# A minibinder against guanylyl cyclase domain containing 1

The starting design is a 69-residue minibinder that lays its fourth strand along a strand of the target and rests its first helix on the neighbouring surface. The target is guanylyl cyclase domain containing 1 from jawed vertebrates, possibly just one domain of it. Every structure and binding effect here is computed, not measured.

Target: EGGQDEAGGPVDPQEQAELPSASACRYLGQLDDSEFERALQELQLTRSIWTIDLAYLMHHFGVRHRFCTQTLGVDKGYKNQSFYRKHFDTEETRVNQLFAQAKACKVLVEKCTVSIKDIQAHLAQGHVAIVLVNSVDLCSSPVKYCCFTPSGHRCFCRTPDYQGHFIVLRGYNRATGCIFYNNPAYADPGMCSTSISNFEEARTSYGTDEDILFVYLDS

Starting binder: ERLKLRATPPASIEEAKAFIEQEQELFGLTKFDITSVEEKDGKIVLKYSSDQKADDAVFVKDSFFKKLN

Co-folded model of the target and the binder:
Amino acid sequence: EGGQDEAGGPVDPQEQAELPSASACRYLGQLDDSEFERALQELQLTRSIWTIDLAYLMHHFGVRHRFCTQTLGVDKGYKNQSFYRKHFDTEETRVNQLFAQAKACKVLVEKCTVSIKDIQAHLAQGHVAIVLVNSVDLCSSPVKYCCFTPSGHRCFCRTPDYQGHFIVLRGYNRATGCIFYNNPAYADPGMCSTSISNFEEARTSYGTDEDILFVYLDS
Amino acid sequence: ERLKLRATPPASIEEAKAFIEQEQELFGLTKFDITSVEEKDGKIVLKYSSDQKADDAVFVKDSFFKKLN
């Protein structure tokens, strides 16, 4: 199976019907397999990545997953958001095709409402989840979250120029009502904690479609 | 072939306890007595004392996906 050529110049019509996530898969194939979260950071900075792209990526690598969303497709209302305007028409077509092909490609995506109890149960079984959040809500107050680098130094989220951002859920503290996560958008991704109420505000903010990609670590 | 999640705090029971302690201090939360700590099945699980119910904290430590095919 040859690679897909997504570069500029004349388009080869025969190659354009291939899986839309082929560029992300080729990019990851050029990287050391040792650091998935770093690769996710790089993809978010250099390419337009939607949650459905990550679901196709999980399928490509044979990782069991379940993508839950409130919208099976692209909400046309996002066209008016400044973050999406530059490439929205191209991305809308691409992403809607991914949703339409998901069943045939064996990518599990469904419209469903996910509760914090569902998330905690998933984490309690030793699995992780990739969640789309509004980074402004998540990082709006330094007293509502804490992050520490691998060296143990306190670090702080910086609000990016865009609203959508992926984080990786790694656990919880039920006694304090907190969720634990990695934020791969930073070069030195710390382990972070925030309250469930702050997490839920960020996860259910307008524009996130309440997207959650449950990832099963079935080793 | 496998995909690795980047190593994150905590990598050990000691790091998990340290993270919980820092979390409690920074959020101004009531300290809870940890009654047990277990590292098992790619997780670090801490249990707390409570007269009302058992509470826990869980860290998913496993850094690797297993490919199914």

Each mutant is made from the best design so far, and its changes are always in the binder.

## The N-terminus and nearby core

We begin with p.Arg6Ile and p.Phe59Asp. Arg6 lies near the target's like-charged Arg38, while Phe59, on the fourth strand, touches target Phe180 and Met191. Would this mutant outcompete the start? No, it is predicted to lose badly, with no reliable placement on the target. Putting a charge against greasy side chains may outweigh any relief from repulsion.

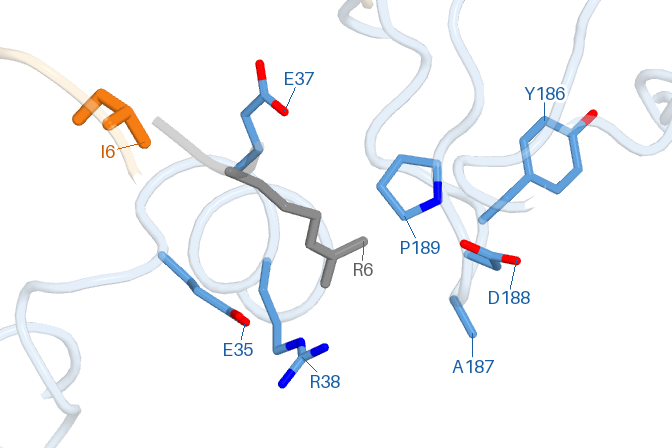
p.Arg6Ile on the earlier pose near target Arg38 and Asp188, with the old side chain gray, the new one orange and target residues blue. The close-ups each come from a single predicted structure, whose polar contacts are dashed; a bond that most other predictions lack is treated as absent in the text.

Next come p.Arg2His and p.Ile20Ser. Arg2 grazes target Asp33, and Ile20, in the first helix, leans on target Phe180. Should we expect binding to rise or fall? Neither; it likely stays about level, so the start remains our reference. The binder shifts: His2 brushes target Ser140 and Ser20 has no lasting partner. Binder Leu26 reaches target Phe180 as binder Phe19 leaves it, which may compensate.

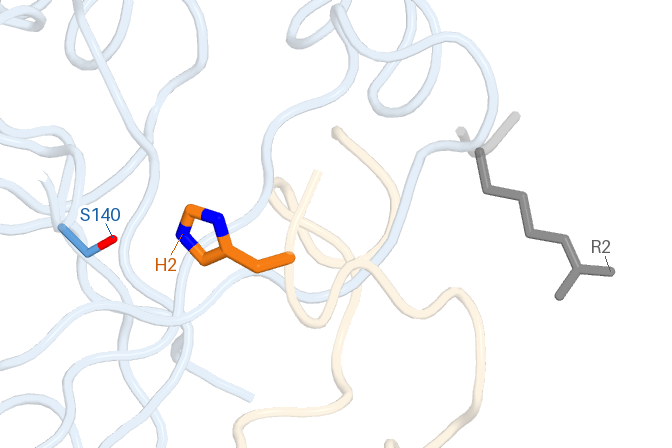
p.Arg2His near target Ser140, with the old binder laid onto the new pose.

Take p.Glu1Tyr with p.Lys43Leu. Glu1 hardly meets target Asp33, whereas third-strand Lys43 hydrogen-bonds to the backbone of target Ala124 and touches Gly126. Is this a stronger binder? No, it is predicted to be far weaker, and no dependable complex emerges. Leucine cannot supply that hydrogen bond, a plausible cause, though the tyrosine may contribute.

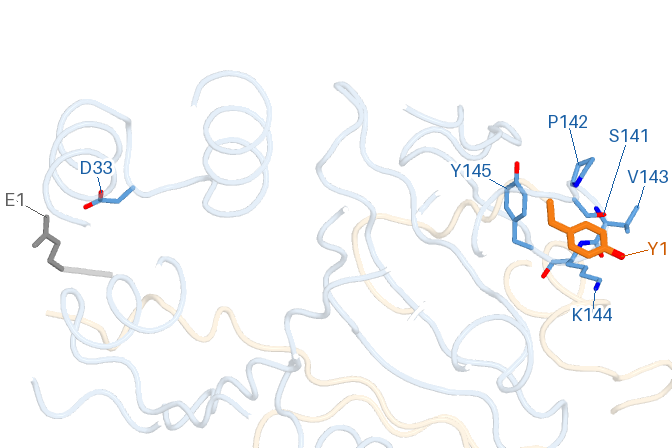
p.Glu1Tyr on the earlier pose, near target Asp33 and Lys144.

## The first helix and the loops

Consider p.Glu23Asn with p.Asp55Trp. Helical Glu23 hydrogen-bonds to target Asn173 and Ser193 and lies against Cys146 and Cys178; loop residue Asp55 touches target Ala175. What does the pair do to affinity? It sharply lowers the predicted affinity, leaving the pose uncertain. Asparagine may be too short to span those partners, or tryptophan too bulky.

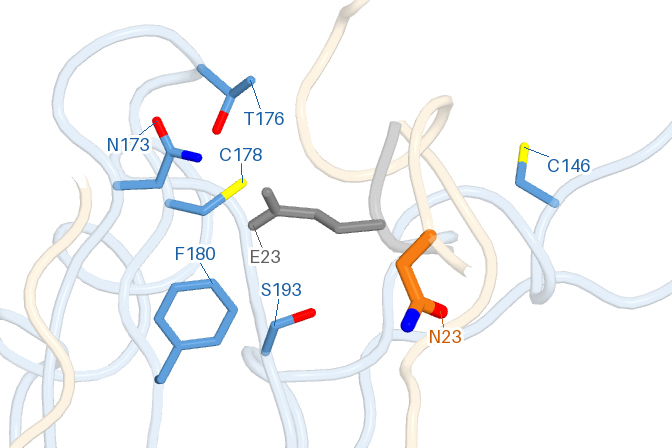
p.Glu23Asn among target Asn173, Cys178 and Ser193.

Now try p.Phe19Ala and p.Leu29Phe. Phe19 reaches from the helix to target Phe148, Phe180, Met191, Cys192 and Ser193, and loop residue Leu29 meets target Thr176. Would this mutant beat the best design so far? No, it is expected to trail far behind, without a credible docking. Removing the ring probably uncovers a hydrophobic patch, although the changes cannot be separated.

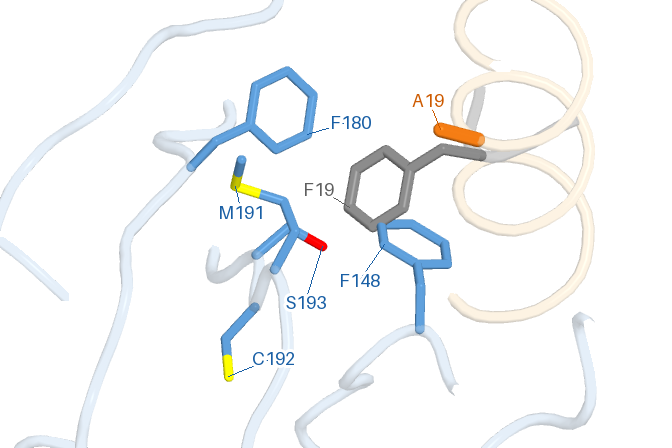
p.Phe19Ala beside target Phe148, Phe180 and Met191.

What about p.Thr8Val with p.Glu23Ala? Thr8, in a loop, only skims target Asn182, while Glu23 bonds to target Asn173 and Ser193. Would binding go up or down? Far down, by prediction, with no trustworthy pose. Alanine has no polar group to make those bonds, so it is the likelier culprit.

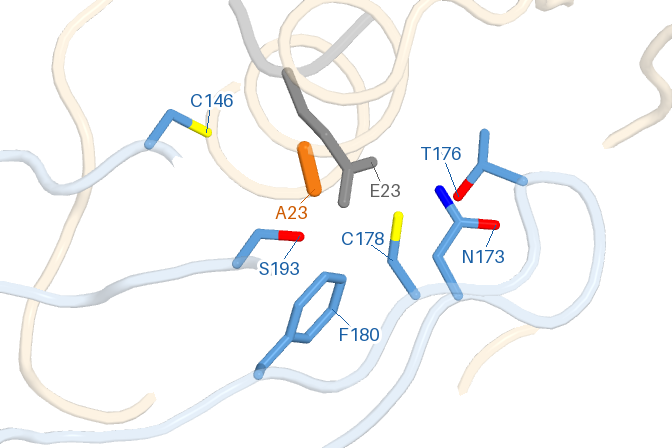
p.Glu23Ala on the earlier pose, near target Asn173 and Ser193.

## The sheet and the helix beside it

In the fourth strand we have p.Ala57Gly and p.Val58Leu. Ala57 touches target Asn173, and Val58 contacts target Tyr172 and pairs with its backbone. Does this mutant bind more tightly? No, much more weakly in the model, which cannot place it with confidence. Glycine adds flexibility and leucine favors strands less than valine does, so the pairing may loosen.

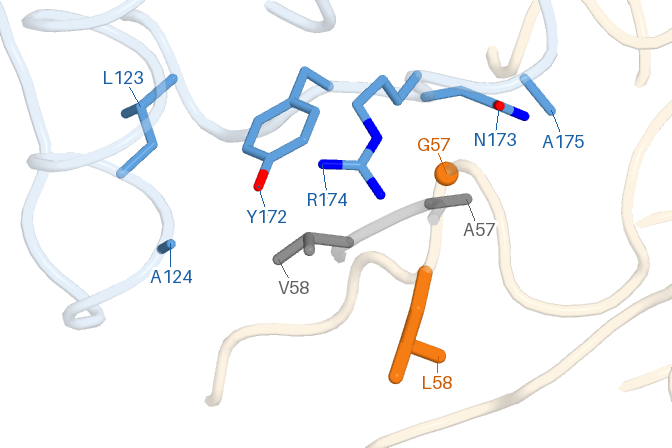
p.Ala57Gly and p.Val58Leu near target Tyr172 and Asn173.

Then come p.Ile20Phe and p.Tyr48Ala. Ile20 rests on target Phe180; third-strand Tyr48 hydrogen-bonds to target Asn173 and touches Ala175. What happens to affinity? It is predicted to drop steeply. The binder moves, Ala48 holds no stable contact, and Phe20 now meets target Asn173 and Ala175. The new ring takes over the tyrosine's neighbours but lacks its hydroxyl, which may explain the loss.

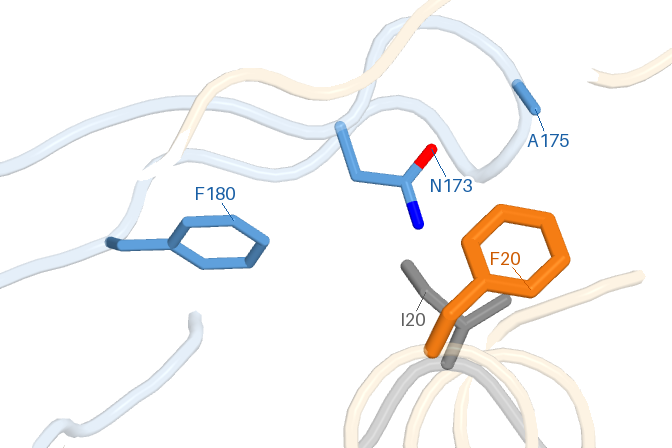
p.Ile20Phe beside target Asn173, Ala175 and Phe180.

## The helix face at positions 19 and 23

Suppose we combine p.Phe19Trp and p.Glu23Lys, replacing the ring over target Phe180 and Met191 and the acid bonded to target Asn173 and Ser193. Could this outcompete the best design so far? No, it is predicted to lose heavily, and its position is unresolved. Tryptophan may crowd the patch, and lysine cannot accept hydrogen bonds as glutamate does.

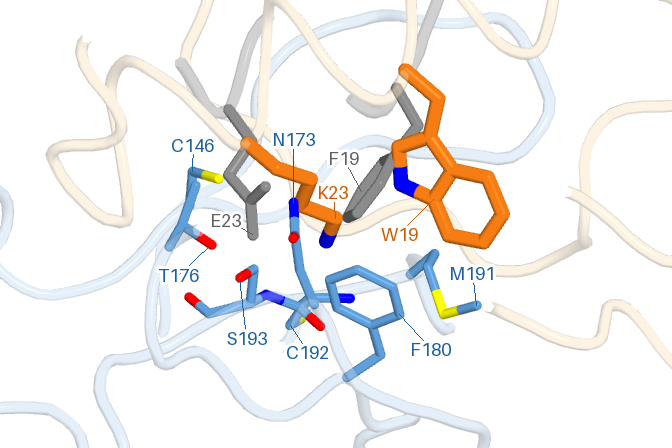
p.Phe19Trp and p.Glu23Lys on the earlier pose, near target Asn173, Phe180, Met191 and Ser193.

Now pair p.Glu23Val with p.Asp55Val, removing the acids that meet target Asn173 and Ser193, and target Ala175, respectively. Should binding rise or fall? It is expected to fall a long way, with no convincing complex. At position 23, valine offers neither glutamate's reach nor its polarity, which could suffice to explain this.

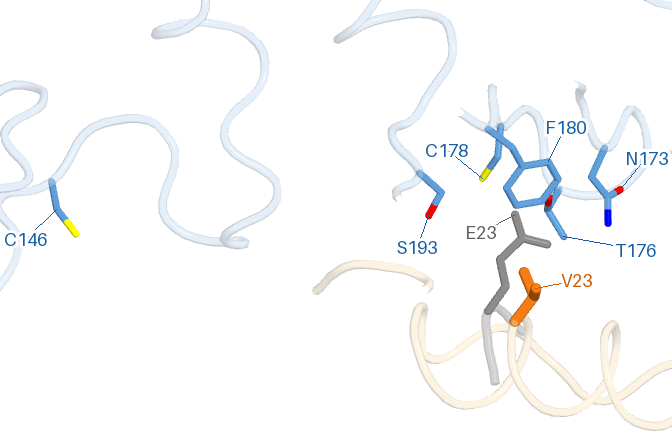
p.Glu23Val among target Asn173, Thr176 and Ser193.

Next are p.Phe19Val and p.Asp62Gln. Phe19 covers the patch around target Phe180, while loop residue Asp62 lightly brushes target Arg170, Leu217 and Ser219. Is the mutant stronger? No, it is modelled as far weaker. In a shifted pose, Gln62 makes a backbone hydrogen bond to target Arg170 and touches Leu217. Val19 keeps target Phe148 and Phe180 but misses Met191, Cys192 and Ser193, suggesting that it is too small to seat the helix as before.

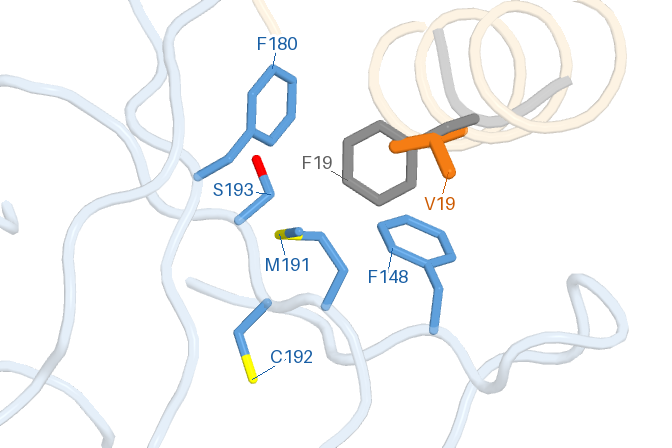
p.Phe19Val near target Phe148, Phe180 and Met191.

## The chain ends and the central contacts

Turn to p.Leu3Lys and p.Lys4Thr in the N-terminal loop. Leu3 touches target Asp33 and Phe61; Lys4 makes backbone hydrogen bonds with target Asp33 and Phe36 and touches Ser34. What does this do to affinity? It raises the predicted affinity, and this mutant becomes the best design so far.

The segment changes partners. Lys3 makes a backbone hydrogen bond to target Thr194, Thr4 meets Cys192, and binder Leu5 pairs its backbone with target Ser193. The first helix gives up some contact with target Cys146 and Phe148. Threonine suits extended chains and may encourage the new pairing, but neither change can claim the gain alone.

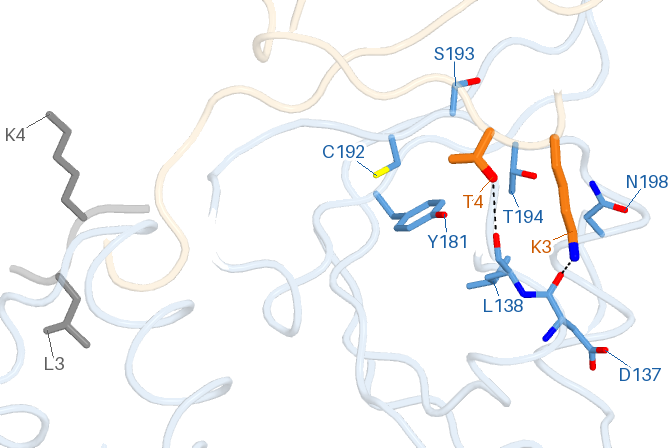
p.Leu3Lys and p.Lys4Thr near target Cys192, Ser193 and Thr194, with the old binder laid onto the new pose.

On that background, try p.Glu23Asn with p.Lys61Arg. Glu23 now hydrogen-bonds to target Asn173, Thr176 and Ser193, while loop residue Lys61 just grazes target Asp33 and Arg170. Would the mutant win? No, it is predicted to lose by a wide margin and finds no secure pose. Since the other change is conservative and peripheral, suspicion falls on losing glutamate's reach and charge.

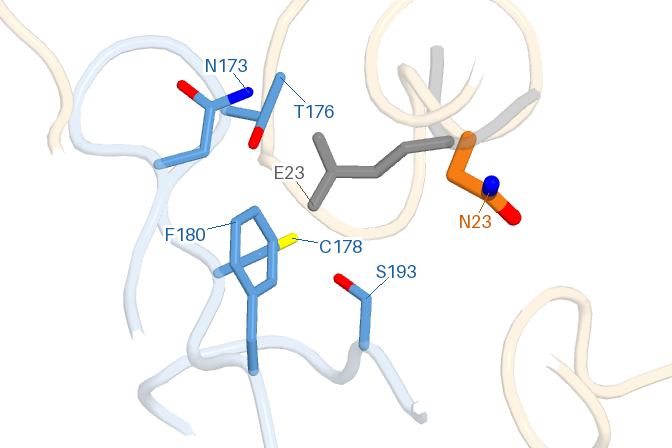
p.Glu23Asn on the earlier pose, near target Asn173, Thr176 and Ser193.

Take p.Ala57Tyr and p.Lys67Tyr. Ala57 sits against target Asn173, and Lys67, in the second helix, now has no regular partner. Would these raise or lower binding? Lower it greatly, the prediction says, with no reliable arrangement. Tyrosine may not fit between the paired molecules; together with the glycine mutant, this hints that alanine suits position 57.

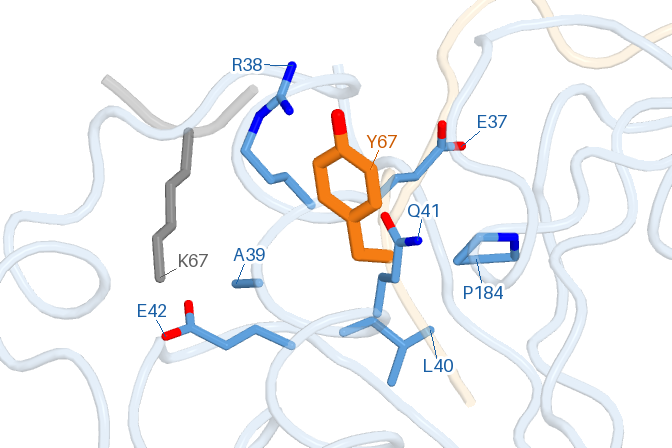
p.Lys67Tyr on the earlier pose, near target Glu37, Arg38 and Gln41.

Consider p.Ile20Val with p.Asp62Asn. Ile20 now only skims target Asn173, and Asp62 makes a backbone hydrogen bond to target Arg170. Is this a stronger binder? Yes, it is predicted to be stronger, and it becomes the best design so far. Val20 and Asn62 keep the same contacts, so these do not explain the gain.

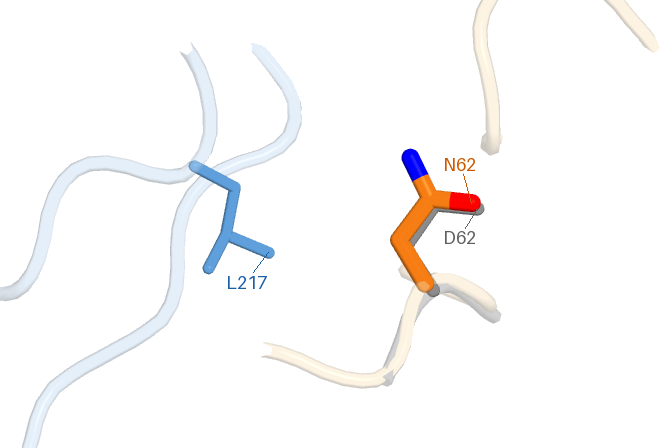
p.Asp62Asn near target Leu217.

Now come p.Arg2Lys and p.Asp56Glu. Arg2 hydrogen-bonds to target Asn198 and the Asp137 backbone, and forms a salt bridge with Glu201. Fourth-strand Asp56 hydrogen-bonds to target Tyr172 and forms a salt bridge with Arg174. What becomes of affinity? It is predicted to hold steady, so neither change is kept. Lys2 loses the bond to Asn198, but both salt bridges survive, probably because the charges are preserved.

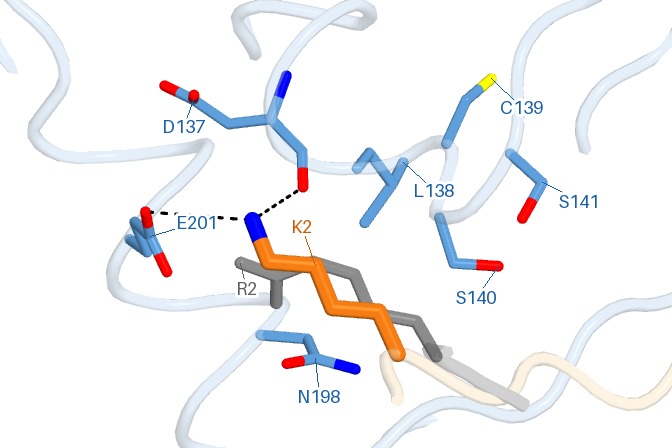
p.Arg2Lys near target Asp137, Asn198 and Glu201.

## The whole interface

The best design overall carries p.Leu3Lys, p.Lys4Thr, p.Ile20Val and p.Asp62Asn. It is predicted to bind far better than the start, with a confidently modelled interface.

Final binder: ERKTLRATPPASIEEAKAFVEQEQELFGLTKFDITSVEEKDGKIVLKYSSDQKADDAVFVKNSFFKKLN

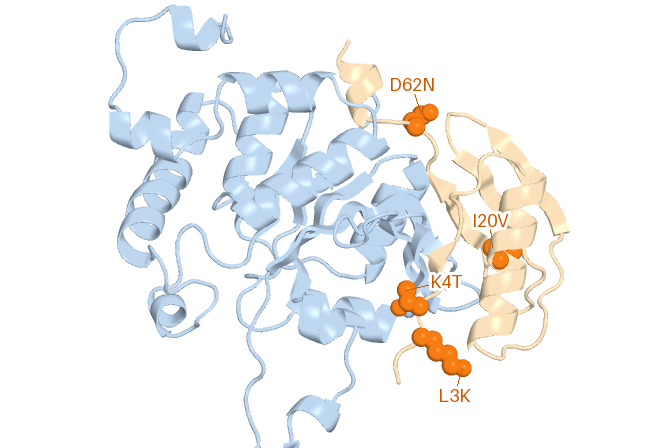
The final complex, with the target pale blue, the binder pale orange and side chains that differ from the start as orange spheres.

What does this target want? Changes came in pairs, so single-residue lessons are inferences. The predictions favor backbone pairing in two places: binder positions 56–60 along target Arg170–Arg174, and positions 3–7, with lysine and threonine at 3 and 4, along target Met191–Thr194.

On the binder's first helix, they favor phenylalanine at 19, over target Phe180 and Met191, and glutamate at 23, reaching target Asn173, Thr176 and Ser193. Binder Lys43 and Tyr48 add hydrogen bonds, while Phe59, Phe64 and Phe65 supply hydrophobic contact. A positive side chain at 2 and a negative one at 56 complement target Glu201 and Arg174. Valine at 20 with asparagine at 62 is also favored.

The predictions argue against resizing Phe19 or Ala57, replacing Glu23, removing the polar groups at 43 and 48, or putting a charge at 59.